The binder covers a largely helical surface of a DUF4296 domain-containing protein from unclassified Bacteroidota, where nonpolar side chains lie among serines, glutamines and several charged residues. The starting minibinder, 77 residues long, lays two helices across it.

Target sequence: MRFYLIFAIFLFLLSCKSDKKEVVVLDSRYLTRHQMISIIKDIHLVDATLSVLQPRTSNNDKYFAAYYYNDIFQKHKITKAFFEENVIYYSLHPQVFEEVYDSVQIEISKLQVTQEIFDEY

Starting binder: MSVKEYVEKYPRIVTRMANIDLQIINMVLKIKKKLNDDDDDDDEEEEEELIKYLLKKIFEKIMKWFLFFLSVLAENQ

Here is the predicted structure of the unmutated complex.
């Protein structure tokens, strides 16, 4: 009789797993989710860091930001135009784009935890 | 789809943008305070003004992102 209960539980679990939401398959011509996460993380790091460290009246803001953006694009071996094309593509798949930003948030939170550990030492 | 509709349907993107920038700013401010090695906390009003300025910058960045995003969507529509 316990065999029947295990079988019923297995059938129930199988039914729940069959009802999965649509999985978006991205075109291979575009950046992968992991690539987009890494690039977007780097952009946010540069933008927010420069906002704090640069003087509010500095006329050099455009030169520093452009320099660091070019470094990001070179690091990831992409052009600005191709990255912008990928932003368009991902914006047309907003559930995936939300997942990308969720992952960026997680990566930044990992950096924050790492900083807190080192500060205690 | 309008911008208002997009933001209302997918508000998590906007929330994540803001939270990410605030977290980074807090991390950088903590480093800046540690490097200054200054125990005189008499400039509490200046720190509040800096935070207000940074919040304004975050808002402007989010608005620029949405305007770029909208111009792209409008061109494709």
């Amino acid at each position: 009789m316990r065999f029947y209960l295990i079988f019923a539980i297995f059938l129930f679990l199988l039914s729940c797993k069959s009802d999965k939401k649509e999985v978006v398959v991205l075109d291979s011509r575009y950046l992968t989710r992991h690539q987009m996460i890494s690039i977007i993380k780097d952009i946010h790091l540069v933008d927010a860091t420069l906002s704090v460290l640069q003087p509010r009246t500095s006329n050099n803001d455009k030169y520093f930001a452009a320099y660091y953006y070019n470094d990001i694009f070179q690091k990831h071996k992409i052009t600005k135009a191709f990255f912008e094309e990928n932003v368009i593509y991902y914006s047309l798949h907003p559930q995936v784009f939300e997942e990308v930003y969720d992952s960026v948030q997680i990566e930044i939170s990992k950096l924050q935890v790492t900083q807190e550990i080192f500060d205690e030492y | 789809m309008s911008v208002k509709e997009y933001v209302e349907k997918y508000p998590r993107i906007v929330t994540r943008m803001a939270n990410i920038d605030l977290q980074i700013i807090n991390m950088v401010l903590k480093i800046k305070k540690k490097l200054n090695d200054d125990d005189d906390d008499d400039d509490e009003e200046e720190e509040e003004e800096l935070i207000k300025y940074l919040l304004k910058k975050i808002f402007e960045k989010i608005m620029k992102w949405f305007l770029f995003f909208l111009s792209v969507l409008a061109e494709n529509q």

Every structure and outcome here is computed, and none has been confirmed by experiment. Each mutant changes the binder and is judged against the incumbent, the best design so far.

## Positions 12 and 24

Problem: What is the expected binding outcome of R12I+I24M?

Solution: Probably diminished binding. On the first helix, Arg12 forms a salt bridge with target Asp102, while Ile24 nestles among target His44, Leu45, Ala48 and Ile108. Losing the charge or the compact branched shape could hurt, but the mutant cannot be placed reliably, so its contacts offer no explanation. The starting design stays.

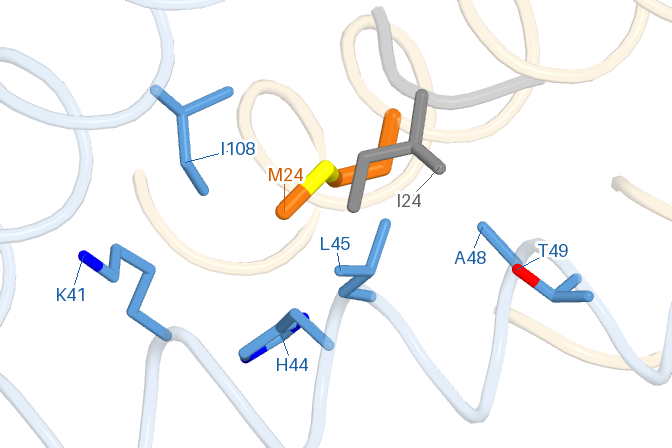
I24M near target His44, Leu45, Ala48 and Ile108, with the old side chain gray, the new one orange and target residues blue. In every panel, a dashed line is a polar contact in that particular model; a bond that most other predictions lack is treated as absent in the text.

## Positions 25 and 41

Problem: What is the expected affinity change for I25V+D41E?

Solution: None to speak of. Valine is a carbon shorter than binder Ile25, yet still reaches target Val52. Position 41, on the second helix, remains acidic and makes no lasting contact. Neither change is kept.

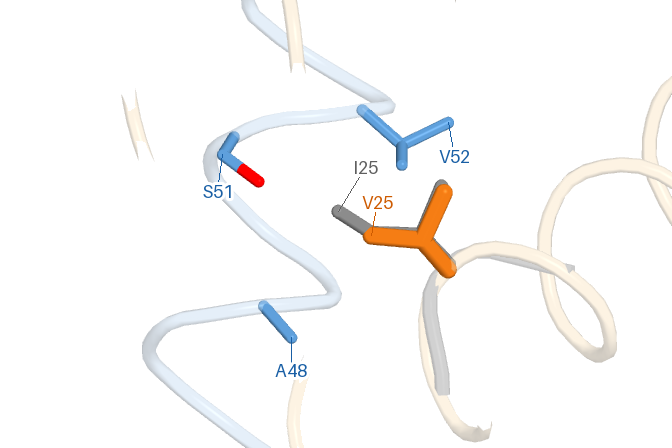
I25V beside target Ala48, Ser51 and Val52.

## Positions 12 and 21

Problem: Is R12K+D21Y good or bad news for binding?

Solution: Neutral news, by prediction. Binder Lys12 still rests against target Glu98 but loses the bridge to Asp102. Binder Tyr21 preserves aspartate's hydrogen bond to target His44, adds one to Asp47, and lies against both and Ala48. Other binder residues lose touch with His44, so gains and losses may cancel. The incumbent stands.

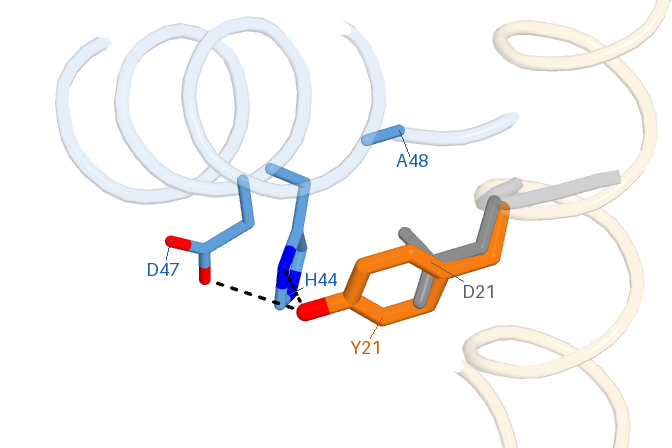
D21Y with target His44, Asp47 and Ala48.

## Positions 30 and 53

Problem: Is K30L+Y53R predicted to bind more tightly than the incumbent?

Solution: No, about as tightly. Binder position 30 only grazes target Gln115, whether as lysine or leucine. On the second helix, Tyr53 leans on target Arg56, and arginine instead puts two positive charges close together. That costs little overall, perhaps because flexible side chains can adjust. Both changes are dropped.

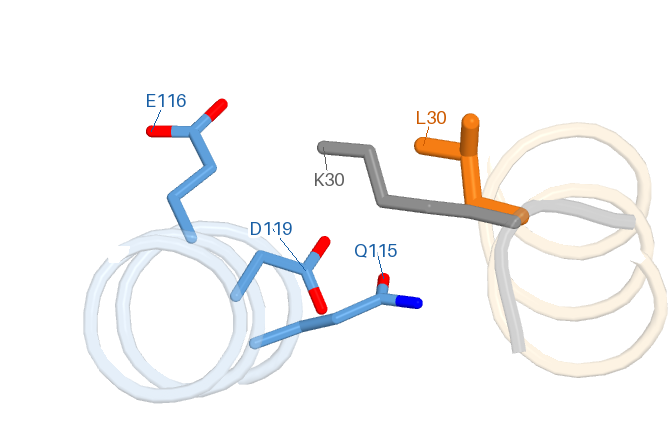
K30L near target Gln115, Glu116 and Asp119.

## Positions 9 and 54

Problem: How is K9Y+L54A expected to bind relative to the incumbent?

Solution: Likely much better. Binder Lys9 only brushes target Glu98, whereas Tyr9 settles against Pro94, Gln95 and Glu98. On the second helix, alanine gives up most of Leu54's contact with target Ser51 and Val52. Neighbors adjust too: binder Tyr10 takes over Tyr6's hydrogen bond to the target's Ser91 backbone, and binder Ile13 reaches Pro94.

Aromatic rings pair well with proline, and a smaller residue at 54 might let the helices reseat, but we cannot separate the two effects. This mutant becomes the incumbent.

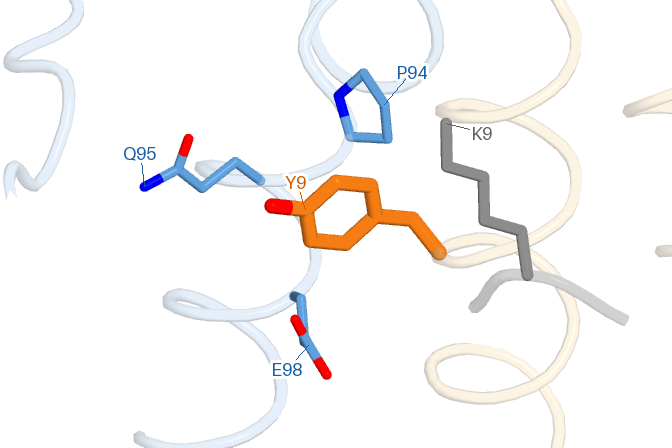
K9Y beside target Pro94, Gln95 and Glu98, with the old binder laid onto the new pose.

## Positions 50 and 69

Problem: What binding outcome should we expect from L50I+F69W?

Solution: Probably unchanged binding. On the second helix, Ile50 meets target Val52 more fully than leucine does. Binder Phe69 sits against target Ser91 and Phe97, and tryptophan trades that packing for a hydrogen bond to Ser91. Binder Trp65 picks up Phe97, which may partly compensate. We keep the incumbent.

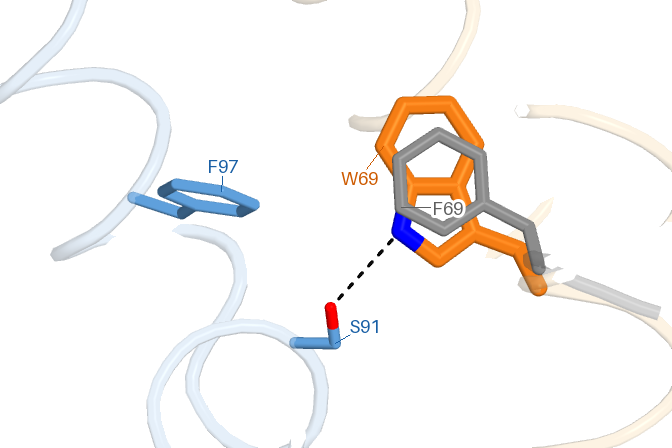
F69W with target Ser91 and Phe97.

## Positions 61 and 69

Problem: What affinity change is expected for K61T+F69H?

Solution: A large decrease. Short, neutral threonine cannot reproduce binder Lys61's salt bridge with target Asp47, and the smaller, more polar histidine loses Phe69's hold on target Ser91 and Phe97. Neither new residue makes a stable contact. The second helix thus loses two attachments, either of which could matter, and the pair is discarded.

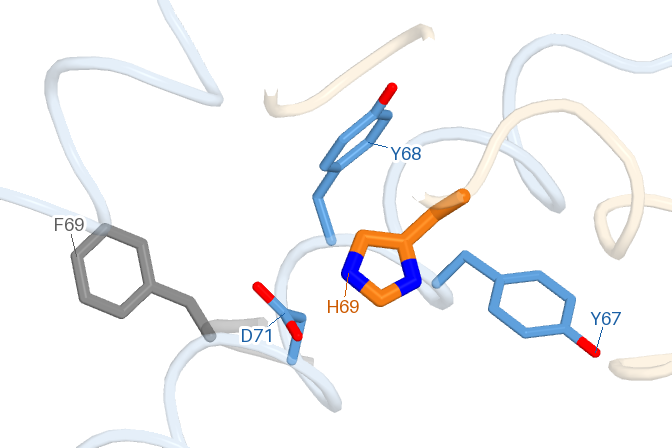
F69H with target Tyr67, Tyr68 and Asp71, the old binder overlaid on the new pose.

## Positions 53 and 68

Problem: What news does Y53F+F68L bring for binding?

Solution: Neutral news, as modelled. In the incumbent, Tyr53 merely skims target Ser51, while Phe53 rests on target Arg56. Further along the binder, leucine surrenders most of Phe68's contact with target Val87 and Ile88. One change may offset the other, and neither is carried forward.

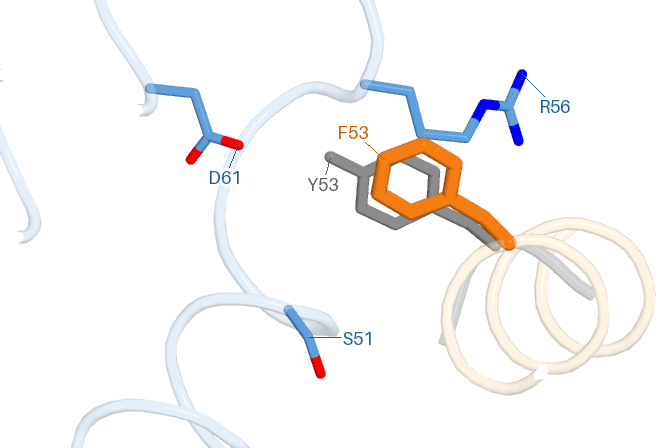
Y53F near target Ser51, Arg56 and Asp61.

## Positions 6 and 69

Problem: Does Y6F+F69Y bind more tightly than the incumbent in the prediction?

Solution: No, far less tightly. Binder Tyr6 hydrogen-bonds to the target's Leu92 backbone and touches Leu92 and Pro94; without the hydroxyl, Phe6 keeps none of this. Binder Tyr69 retains target Ser91 but loses Phe97, and binder Tyr10 lets go of Ser91 and Pro94. Either change could unsettle this end of the interface. The incumbent remains.

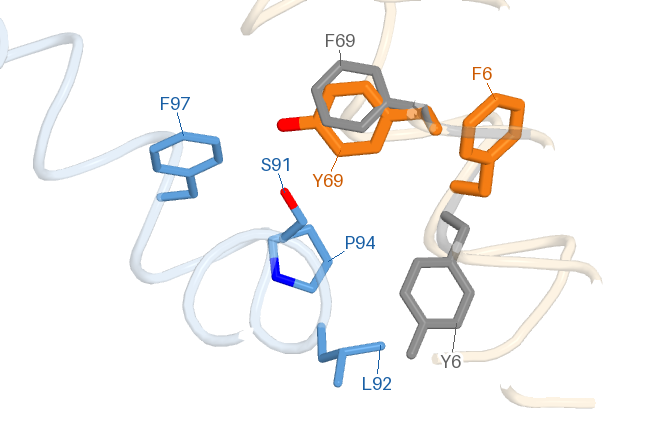
F69Y and Y6F around target Ser91, Leu92, Pro94 and Phe97.

## Positions 9 and 24

Problem: How should Y9D+I24N compare with the incumbent in predicted binding?

Solution: It is likely impaired. Binder Asp9 still touches target Pro94, but replaces a broad ring with a negative charge near target Glu98. Binder Asn24 hydrogen-bonds to the target's His44 backbone and keeps Ala48 and Ile108, yet loses packing against His44 and Leu45. Repulsion and a polar amide in greasy surroundings are both plausible costs. Neither change survives.

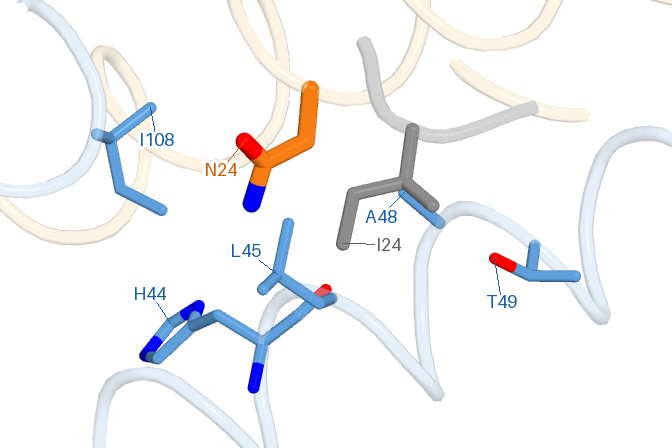
I24N among target His44, Leu45, Ala48, Thr49 and Ile108.

## Positions 50 and 69 again

Problem: What is the expected binding outcome of L50V+F69N?

Solution: Probably much diminished binding. Binder Val50 gains packing against target Val52, and Asn69 swaps phenylalanine's packing for a hydrogen bond to target Ser91. The tolerated L50I+F69W does the same, but here binder Trp65 and Phe68 also lose target Val87. Perhaps that hydrogen bond suffices only alongside the bulk of a large ring. The incumbent holds.

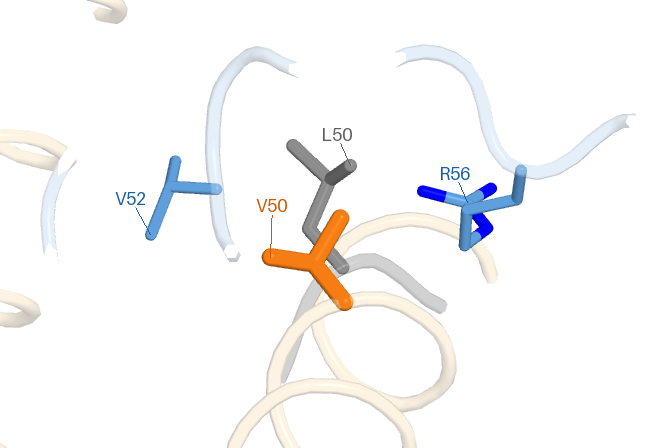
L50V near target Val52 and Arg56.

## Positions 21 and 31

Problem: What is the expected affinity change for D21F+I31Y?

Solution: A large decrease. Binder Phe21 lies against target Asp47 and Ala48 but cannot make aspartate's hydrogen bond to target His44. Position 31 hardly reaches target Gln115 with either side chain. Since the earlier Tyr21 mutant keeps that bond and is tolerated, a polar group here seems valuable, although the accompanying changes differ. We set this pair aside.

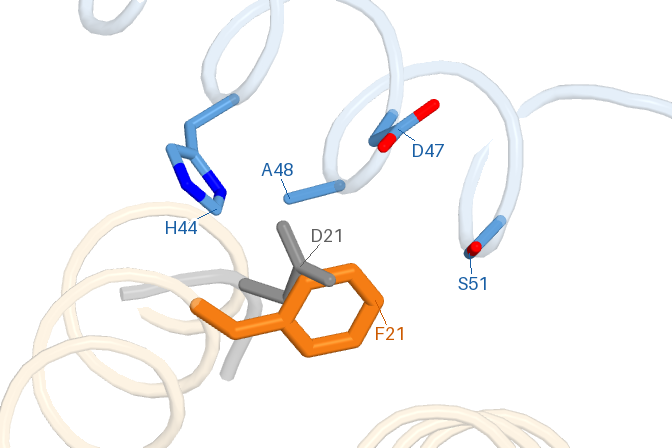
D21F with target His44, Asp47, Ala48 and Ser51.

## Positions 6 and 75

Problem: Is Y6A+E75A good or bad news for binding?

Solution: Good news: predicted binding rises. Alanine gives up binder Tyr6's hydrogen bond and its packing around target Leu92 and Pro94, while binder Met1 comes to rest on Leu92. Position 75 makes no lasting contact before or after. The contacts do not readily explain the gain, but Tyr6 is evidently dispensable here. Both changes enter the new incumbent.

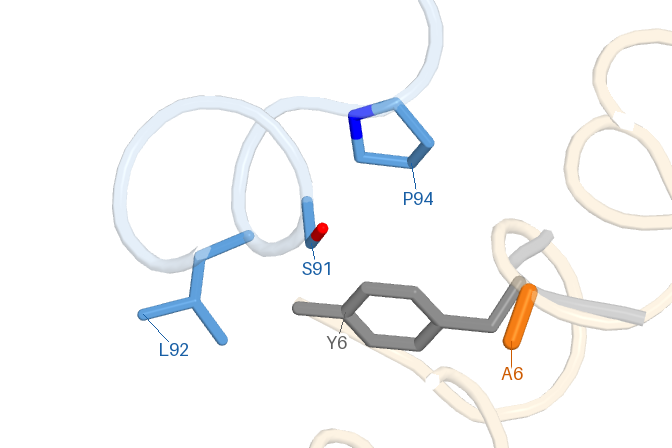
Y6A beside target Ser91, Leu92 and Pro94.

## Positions 14 and 31

Problem: Is V14A+I31E expected to bind more tightly than the incumbent?

Solution: No, less tightly. Binder Ile31 only brushes target Gln115, but glutamate brings a negative charge near target Asp119 and may be repelled. Position 14 has no steady partner on the target in either form, though alanine could alter the binder's own packing. Both changes are dropped.

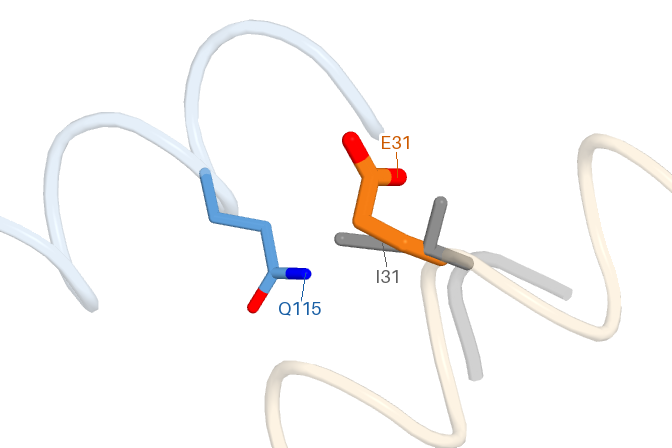
I31E near target Gln115.

## Positions 9 and 12

Problem: How is Y9K+R12M expected to bind relative to the incumbent?

Solution: Likely comparably. Binder Met12 stays against target Glu98 but loses the salt bridge that Arg12 now makes there. Binder Lys9 supplies that bridge instead and touches target Pro94, though it loses tyrosine's contact with Gln95. The charge may simply have moved one helical turn, so tyrosine is not the only workable choice at 9. The incumbent stays.

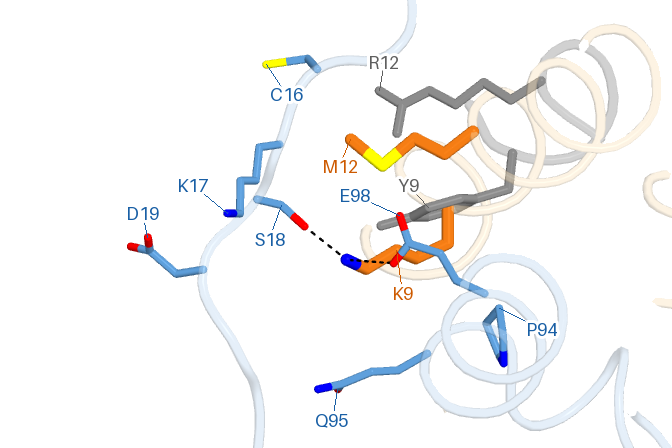
Y9K and R12M with target residues including Pro94, Gln95 and Glu98.

## Positions 34 and 69

Problem: What binding outcome should we expect from K34F+F69Y?

Solution: Probably much diminished binding. Phenylalanine removes binder Lys34's salt bridge with target Asp119 and finds no replacement contact. Binder Tyr69 again keeps target Ser91 but loses Phe97. Two steep declines sharing F69Y suggest that its hydroxyl fits poorly, though neither tests it alone. We retain the incumbent.

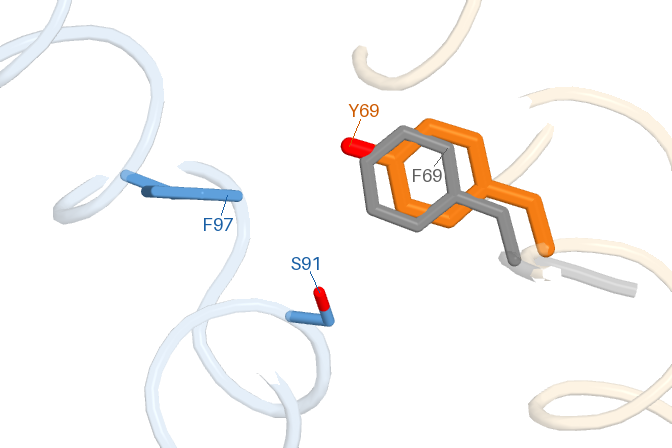
F69Y beside target Ser91 and Phe97.

## Positions 37 and 51

Problem: What affinity change is expected for D37S+I51T?

Solution: None to speak of. Serine removes a charge from the binder's loop, and threonine adds polarity to its second helix. Neither position engages the target before or after, which fits the result. Neither change is kept.

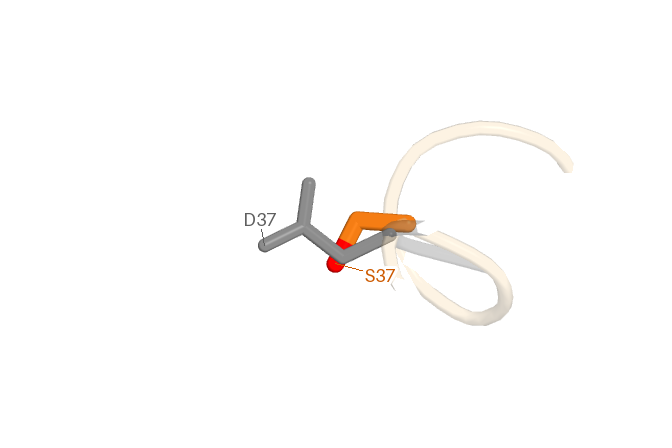
D37S, with no target residue close enough to be drawn.

## Positions 23 and 62

Problem: What news does Q23I+I62A bring for binding?

Solution: Neutral news, by prediction. Binder Gln23 rests on target Ile108 and hydrogen-bonds to Ser109 and Gln112. Isoleucine loses those bonds but lies against Ile108 and Gln112, so nonpolar contact may substitute. Binder position 62 has no stable target contact either way. The incumbent stands.

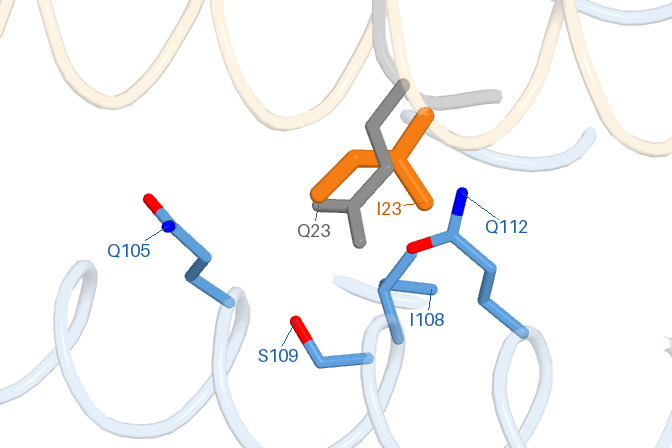
Q23I among target Gln105, Ile108, Ser109 and Gln112.

## What the target wants

The best design overall is Y6A+K9Y+L54A+E75A, predicted to bind far better than the start, with a confidently modelled interface.

Final binder: MSVKEAVEYYPRIVTRMANIDLQIINMVLKIKKKLNDDDDDDDEEEEEELIKYALKKIFEKIMKWFLFFLSVLAANQ

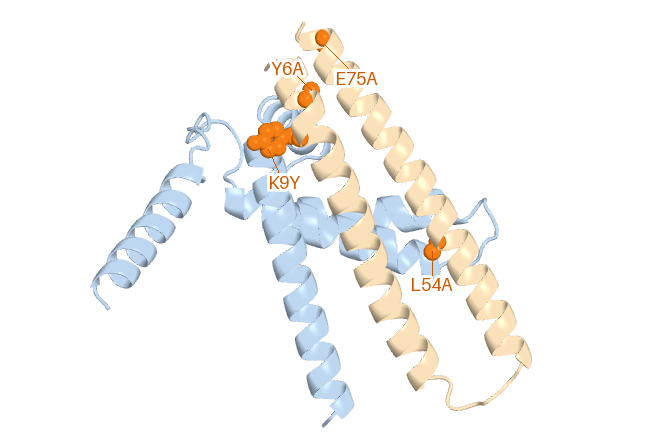
The whole final complex, with the target pale blue, the binder pale orange and side chains that differ from the start as orange spheres.

The predictions favor a first helix with a nonpolar stripe: binder Ile13, Met17 and Ile20 around target Tyr101, Ile24 between target Leu45 and Ile108, Met27 on target Leu111, and positions 25, 28 and 29 around target Val52. Much of this stripe is never varied, but both mutants replacing Ile24 fare worse. Polar partners complete the fit: a hydrogen-bonding group at 21 for target His44, a positive charge at 9 or 12 for target Glu98, and binder Arg16, Lys34 and Lys61 opposite target Asp102, Asp119 and Asp47.

On the second helix, the predictions favor phenylalanine at 69 against target Ser91 and Phe97, with tryptophan tolerated. The gains come from tyrosine at 9 together with alanine at 54, and from alanines at 6 and 75.

They argue against histidine, asparagine or tyrosine at 69, phenylalanine at 21, and acidic residues at 9 or 31, which face the target's own acids. Because the changes come in pairs, each preference for a single position remains an inference.